The binder covered a patch of endoribonuclease YbeY, from the Parcubacteria group, where helices and neighbouring loops presented nonpolar side chains bordered by positively charged ones.

Target sequence: MIELEINNQTIFRVSTKKIISLLSLAQKQIKQKGQKNISLAFVSPIQIKKLNKIYRKKDEVTDVLSFEDDGASPELGEIIICVIRAQKQAREFKHSLEKEVLRLALHGYLHLSGYDHVKENEAVEMEALEEKLMHKFYAKN

Starting minibinder, 86 residues: MKLVKQATFPIPMEGKSNKEILKEMLKIAKKFVKEELGIDASDLESDSEEQLNAFEVTKGNTEYYVEITLNEEEGTIIVNIYEYEQ

Backbone model:
């Protein structure tokens, strides 16, 4: 089961139910057991650049950052999304901002959930999994 | 990031939906960007589904972040233009 806390410092609005539904679909697909708590934050380019510099030593804007939680289960971690970069990417991919935000949330969740258990070349496998889940999610719509 | 331009503008709000107000905010900001930076941001159409009071523009190798803050009680907006540092 996915428990989601959203911290939104922007005017952007997205359905919490849609995010939980997508991440729950992903949790079933990767056979992740138990309850997982996730913090999701929507931030400005200024905010995410500062975080990227502090925690990744990269003084640049990025679309998403994820941070594993040090605590015991059920805390999985934090996903931080730059909505302006998501908008730019949505335009490039010719789909809605909502779809791109959902895609980035899924991407961050997968990073937090299963990457520690899979070998290199995971990027190709992860991209294929993301596309499958996004397609399945929107086919149910 | 460095704030390089800032201005306050009146915004007509009476009888307007939140979507109409956002559209007007973006229109005012794009005009300000054109006047101050010489960048024509009219091609940055927010597709009708976009709900952001901010956007990015580029001139040469310089990238800018434009952010709009609404003061409903005064009927004004503040447009901030930030320059990304190299």
């Amino acid at each position: 089961m996915i428990e989601l806390e959203i911290n939104n410092q922007t005017i952007f609005r997205v359905s919490t139910k849609k995010i939980i539904s997508l991440l729950s679909l992903a949790q079933k697909q990767i056979k992740q057991k138990g309850q997982k708590n996730i913090s999701l934050a929507f931030v400005s380019p200024i905010q995410i650049k500062k975080l990227n510099k502090i925690y990744r030593k990269k003084d640049e804007v990025t679309d998403v950052l994820s941070f594993e939680d040090d605590g015991a289960s059920p805390e999985l971690g934090e996903i931080i999304i730059c909505v302006i970069r998501a908008q730019k990417q949505a335009r490039e991919f010719k789909h809605s901002l909502e779809k791109e935000v959902l895609r980035l949330a899924l991407h961050g969740y997968l990073h937090l959930s299963g990457y520690d258990h899979v070998k290199e070349n995971e990027a190709v496998e992860m991209e294929a999994l993301e596309e499958k889940l996004m397609h399945k999610f929107y086919a149910k719509n | 990031m460095k704030l390089v331009k800032q201005a306050t503008f009146p915004i007509p709000m009476e009888g307007k939906s939140n979507k109409e107000i956002l559209k007007e905010m973006l229109k005012i900001a794009k005009k300000f960007v054109k006047e101050e930076l010489g960048i024509d941001a009219s091609d940055l159409e927010s597709d009708s589904e976009e709900q952001l009071n901010a956007f990015e523009v580029t001139k040469g190798n310089t990238e800018y972040y434009v952010e709009i803050t609404l003061n409903e009680e005064e009927g004004t907006i503040i447009v901030n233009i930030y320059e990304y540092e190299q």

At the outset, binder L52 lay against target F12, V83, I84, Q87 and L97, and binder Y65 against target P45, I46 and I84. Binder E56 and E63 formed salt bridges with target R85, and E63 also reached target K88. All structures and binding effects described here were predicted by computation, and none was measured in a laboratory.

## Mutant 1: E49D

Binder E49, in a loop, only grazed target S96. Shortening it to aspartate left the modelled interface essentially unchanged. D49 formed a salt bridge with target R91, but without evident net benefit, and the starting design was retained.

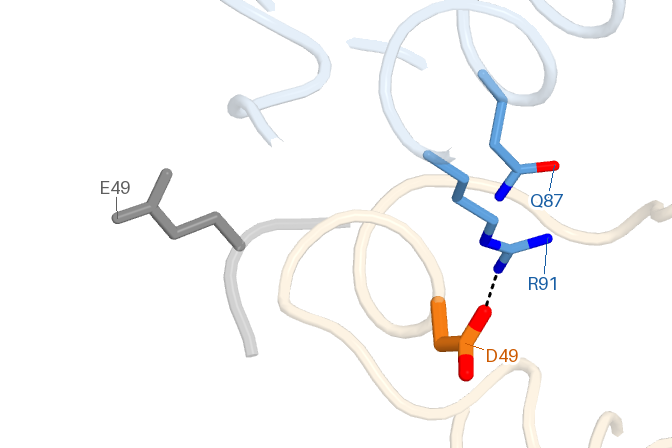
E49D near target Q87 and R91, with the old binder laid onto the new pose, the old side chain gray, the new one orange and target residues blue. Dashes in these pictures mark polar contacts in a single prediction; the description keeps to bonds found in a majority of the models.

## Mutant 2: E49D, E50Q and T58D

E49D returned with replacements at binder E50, in the same loop, and T58, in strand 2, neither of which had steady target contact. The modelled interface improved, making this the best design so far. D49 paired with target R91 and D58 with target K88, while Q50 made no lasting contact. Binder L44 also met target R91, and binder S48 engaged target Q87 and L97. Better charge complementarity may have helped, although no single replacement could be credited.

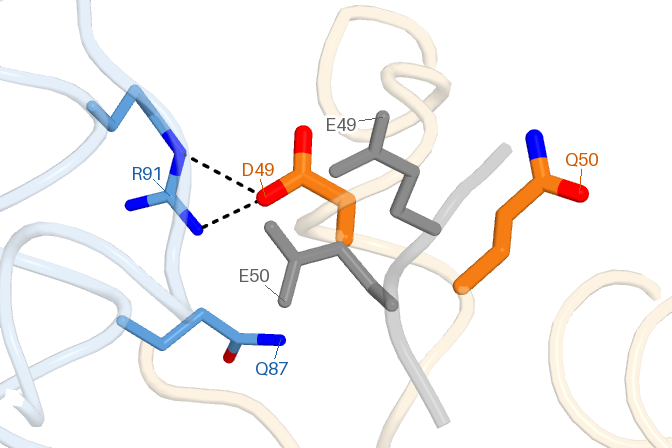
E49D and E50Q near target Q87 and R91, with the old binder laid onto the new pose.

## Mutant 3: Y65K

Binder Y65, in strand 3, rested on target P45 and I84. Lysine was predicted to be severely damaging, and the binder could no longer be placed reliably. A flexible, charged chain was probably a poor substitute for a ring on this nonpolar surface.

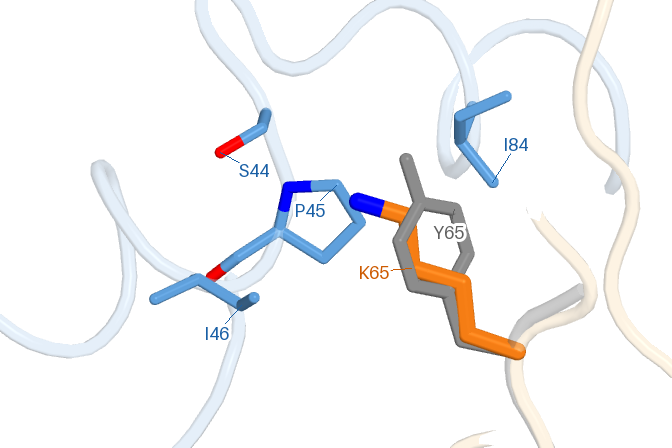
Y65K laid onto the earlier design's pose, with target S44, P45, I46 and I84.

## Mutant 4: Y65S

Small, polar serine next replaced the tyrosine lying over target P45 and I84. By the model, this mutant was far less likely to bind. No dependable binding arrangement emerged, suggesting that a hydroxyl group without the ring was insufficient.

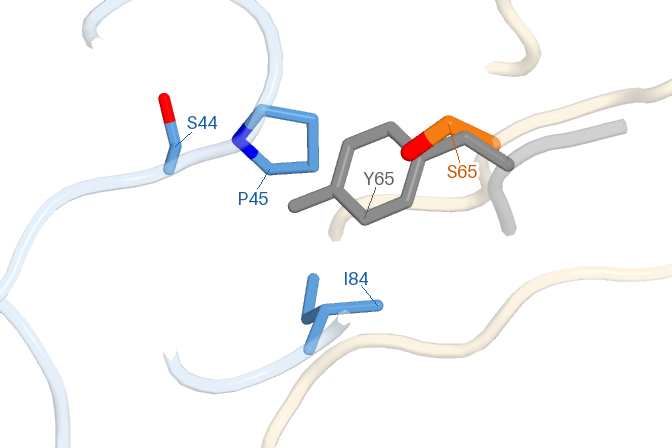
Y65S with target S44, P45 and I84.

## Mutant 5: N53Y

Binder N53, a loop residue touching target I11, became tyrosine. The modelled interface deteriorated. Y53 still touched I11, and contacts appeared elsewhere, including a salt bridge from binder D43 to target R91. However, binder M1, L22 and S48 lost contacts with target P45, I11 and Q87, respectively. The larger ring may have shifted how the binder sat.

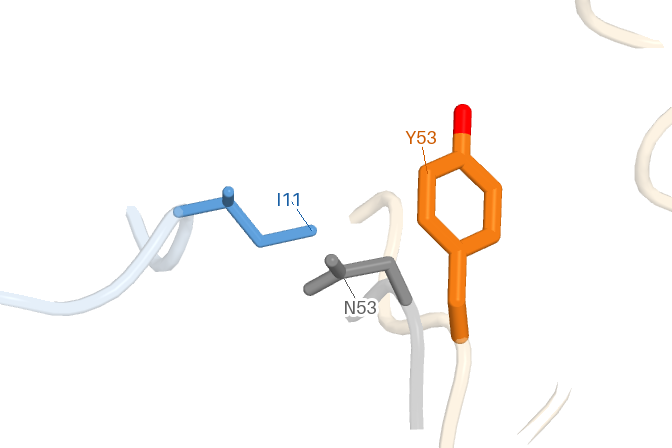
N53Y with target I11.

## Mutant 6: Y65M

Methionine, flexible and nonpolar, replaced binder Y65 opposite target P45 and I84. The modelled interface deteriorated sharply, leaving the binder's position uncertain. Hydrophobic character alone apparently could not reproduce the packing of a broad, flat ring.

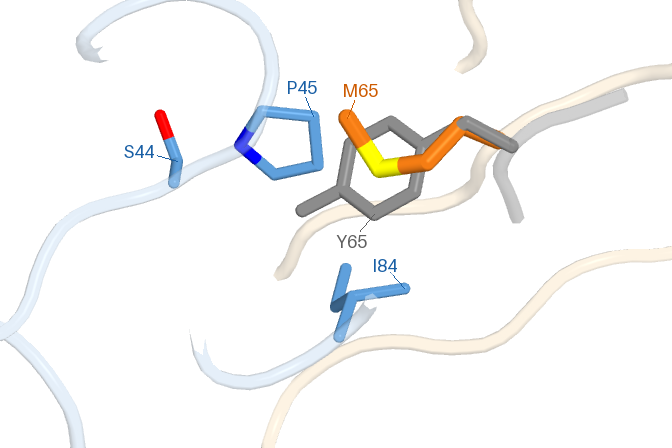
Y65M with target S44, P45 and I84.

## Mutant 7: L44Y, L52I and A54E

Three binder residues changed together: loop residue L44, which touched target R91; L52, which nestled among target F12, V83, I84, Q87 and L97; and A54 in strand 2, which touched target I84. The combination was predicted to be highly damaging and gave no reliable complex. Altered branching at the closely surrounded position 52 was one possible cause, but this mutant could not separate the three effects.

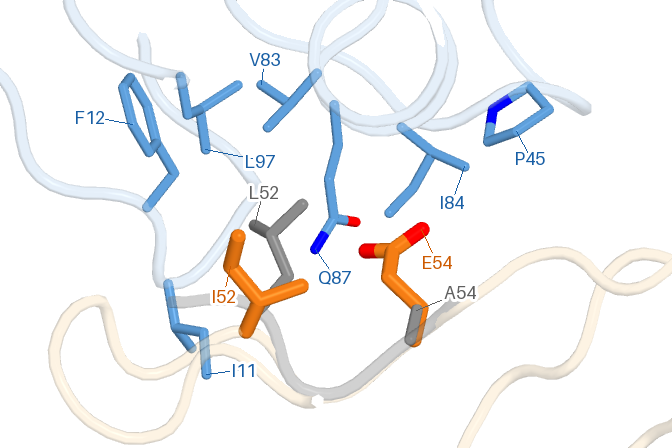
L52I and A54E with target I11, F12, P45, V83, I84, Q87 and L97.

## Mutant 8: A54V

Valine replaced binder A54, whose methyl group lay against target I84. Binding became much less likely, by the model, and no convincing placement was found. Valine branches immediately beside the backbone, where there may have been little room.

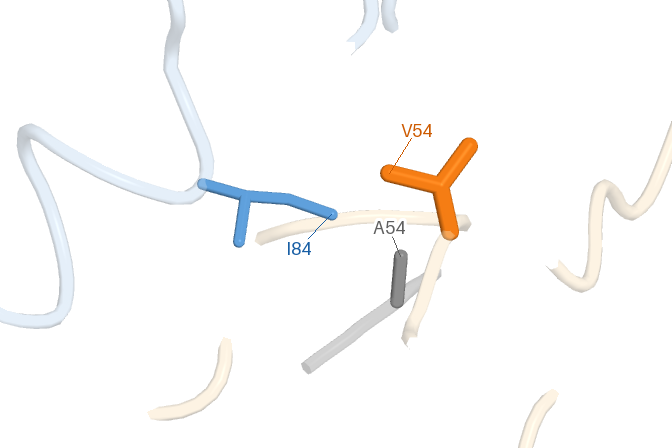
A54V with target I84.

## Mutant 9: F55T

Binder F55, in strand 2, only brushed target I84 and Q87. Threonine was predicted to be damaging. T55 still brushed I84, but binder L44 and S48 lost their contacts, while binder D43 gained target R91 and binder Q50 gained target F12 and R13. The phenylalanine may have mattered indirectly, by supporting the neighbouring loop.

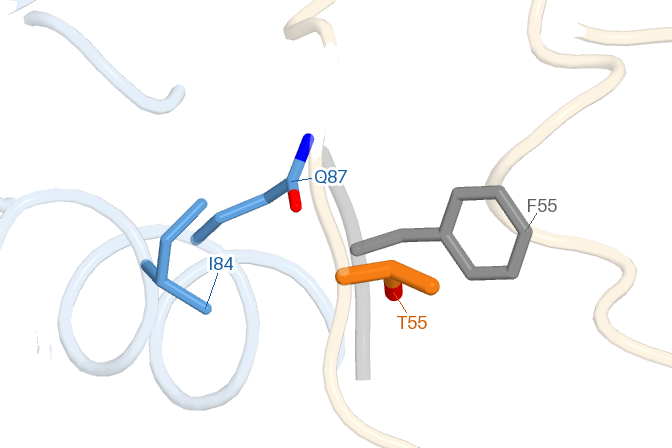
F55T with target I84 and Q87.

## Mutant 10: Y65N

Asparagine put a short amide where binder Y65 had covered target P45 and I84. The model rated the mutant far less likely to bind and could not settle its orientation. Together with lysine, serine and methionine, this result pointed to a need for the aromatic ring.

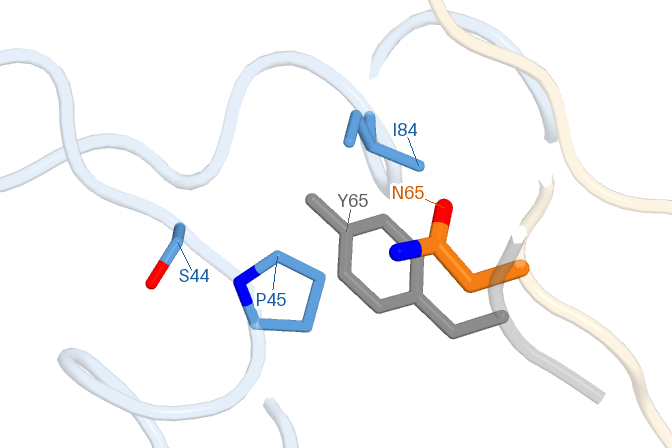
Y65N with target S44, P45 and I84.

## Mutant 11: A54E

Binder A54, against target I84, became glutamate, this time alone. The replacement was predicted to be advantageous and was carried forward. E54 kept the I84 contact. Binder D49 gained packing against target S96 and L97 and a hydrogen bond to the L97 backbone, while binder L44 and S48 lost contacts. Unlike valine, glutamate is unbranched near the backbone, which may have let it fit. The result also implicated L44Y, L52I or their combination with A54E in the outcome of mutant 7.

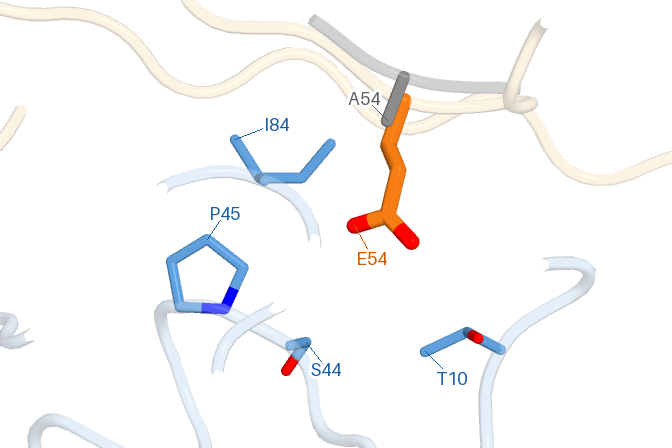
A54E with target T10, S44, P45 and I84.

## Mutant 12: K30I

Isoleucine replaced binder K30, a helix 1 residue without steady target contact. The modelled interface improved, and this became the best design so far. I30 made no steady contact either. Elsewhere, binder D43 and L44 engaged target R91 and binder L52 gained packing against target I84, while binder D49 lost contacts with target L97 and E98. An effect through the binder's fold was possible, but no direct contact explained the gain.

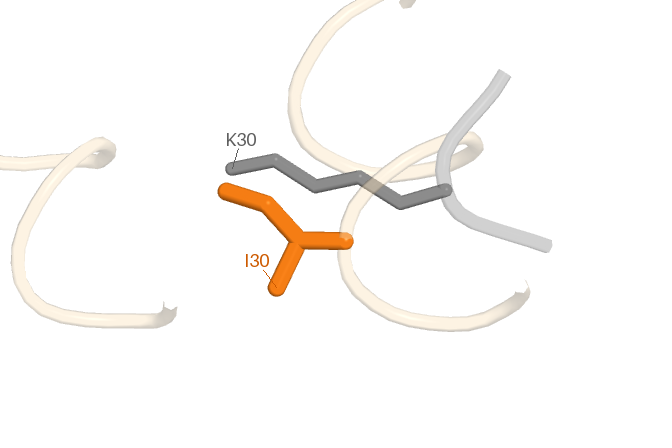
K30I, with no target residue near enough to be drawn.

## Mutant 13: Q50Y

By this stage, binder Q50 lay against target F12 and hydrogen-bonded to the backbone of target R13. With tyrosine there, the modelled interface deteriorated greatly. Y50 lay against target Q87 and R91 instead, and binder D43 and L44 lost their hold on R91. Removing the amide probably released a useful attachment and let the loop rearrange.

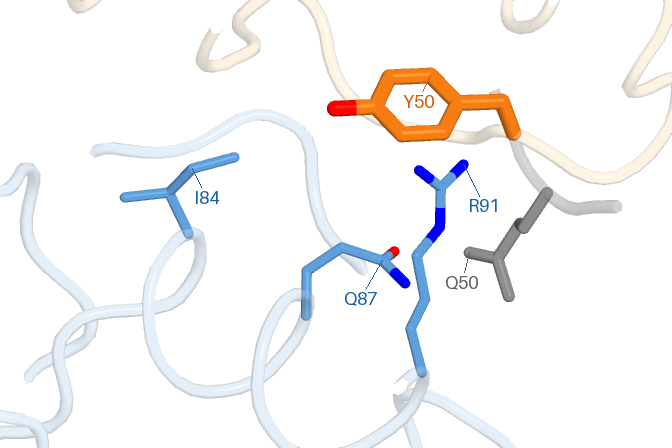
Q50Y near target I84, Q87 and R91, with the old binder laid onto the new pose.

## Mutant 14: E54K

Lysine reversed the charge of binder E54, beside target I84. The replacement was predicted to be tolerated, with no clear gain, so glutamate stayed. K54 preserved the I84 contact, and binder D49 regained packing against target L97. Charge seemed to matter little at position 54.

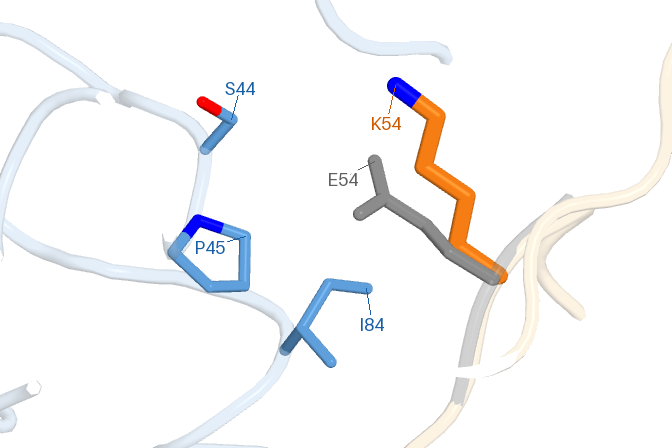
E54K with target S44, P45 and I84.

## Mutant 15: Q50M

Methionine, of similar length to glutamine, replaced binder Q50 at its contact with target F12 and R13. This mutant was much less likely to bind, by the model. M50 merely skimmed target Q87. Despite new contacts nearby, binder L22 and L52 lost target I11, and L52 also lost target F12. As with tyrosine, the missing amide hydrogen bond was a likely cause.

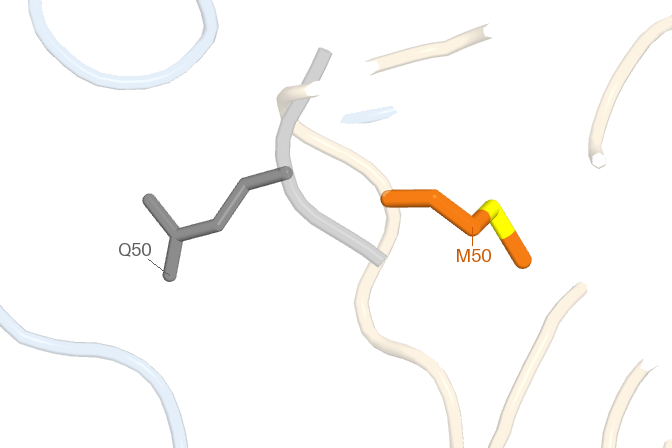
Q50M, with the old binder laid onto the new pose and no target residue near enough to be drawn.

## Mutant 16: E54G

Glycine removed the side chain of binder E54, which had rested on target I84. The modelled interface improved greatly, and the replacement was kept. G54 scarcely touched target I84 and Q87, but binder L52 gained target V83 and Q87 while giving up target I11, and binder L44 also reached Q87. Removing the side chain may have let its neighbours settle closer to the target helix.

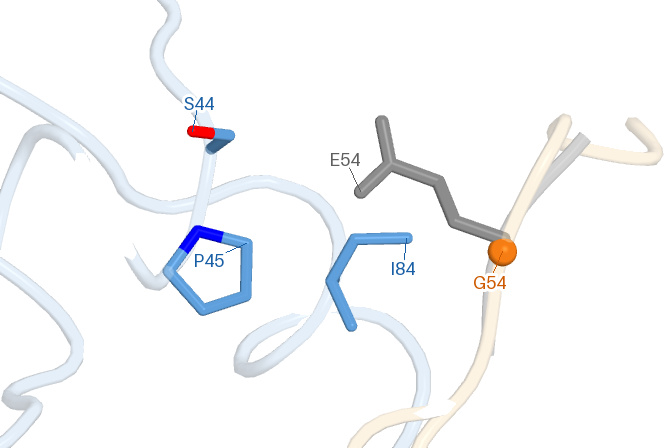
E54G with target S44, P45 and I84.

## What the target wanted from a binder

Mutant 16 was the best design overall. It carried K30I, E49D, E50Q, A54G and T58D relative to the start, had a confidently predicted interface, and was far more likely to bind, by the model.

Final sequence: MKLVKQATFPIPMEGKSNKEILKEMLKIAIKFVKEELGIDASDLESDSDQQLNGFEVDKGNTEYYVEITLNEEEGTIIVNIYEYEQ

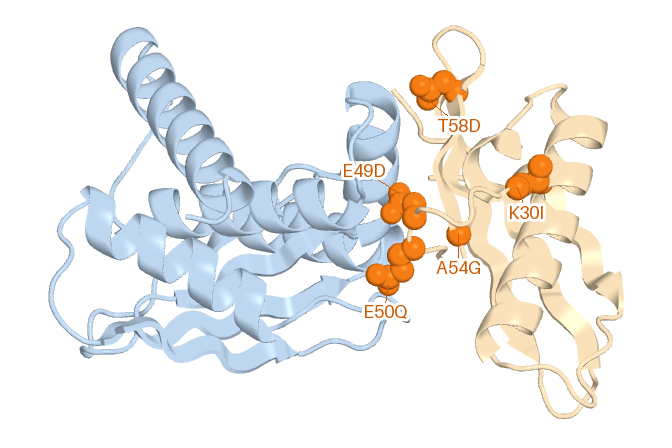
The final complex, with the target pale blue, the binder pale orange and side chains that differ from the start as orange spheres.

The predictions favored a nonpolar centre around target I84, with binder L52 reaching target F12, V83 and L97 and binder Y65 covering target P45 and I46. Every nonaromatic replacement tried at 65 was severely damaging in the model, whereas the case for leucine at 52 rested mainly on its contacts. At binder position 54, glycine did best, long chains of either charge were accommodated, and β-branched valine was the residue to avoid.

Around this centre, the favored design set acidic side chains against the target's basic ones: binder D43 with target R91, binder E56 and E63 with target R85, and binder D58 and E63 with target K88. An added salt bridge did not by itself ensure a predicted gain. At binder position 50, the predictions favored glutamine, hydrogen-bonded to the backbone of target R13, over tyrosine or methionine. They also favored binder I30 and F55, despite little direct contact, and argued against a bulky ring at binder position 53.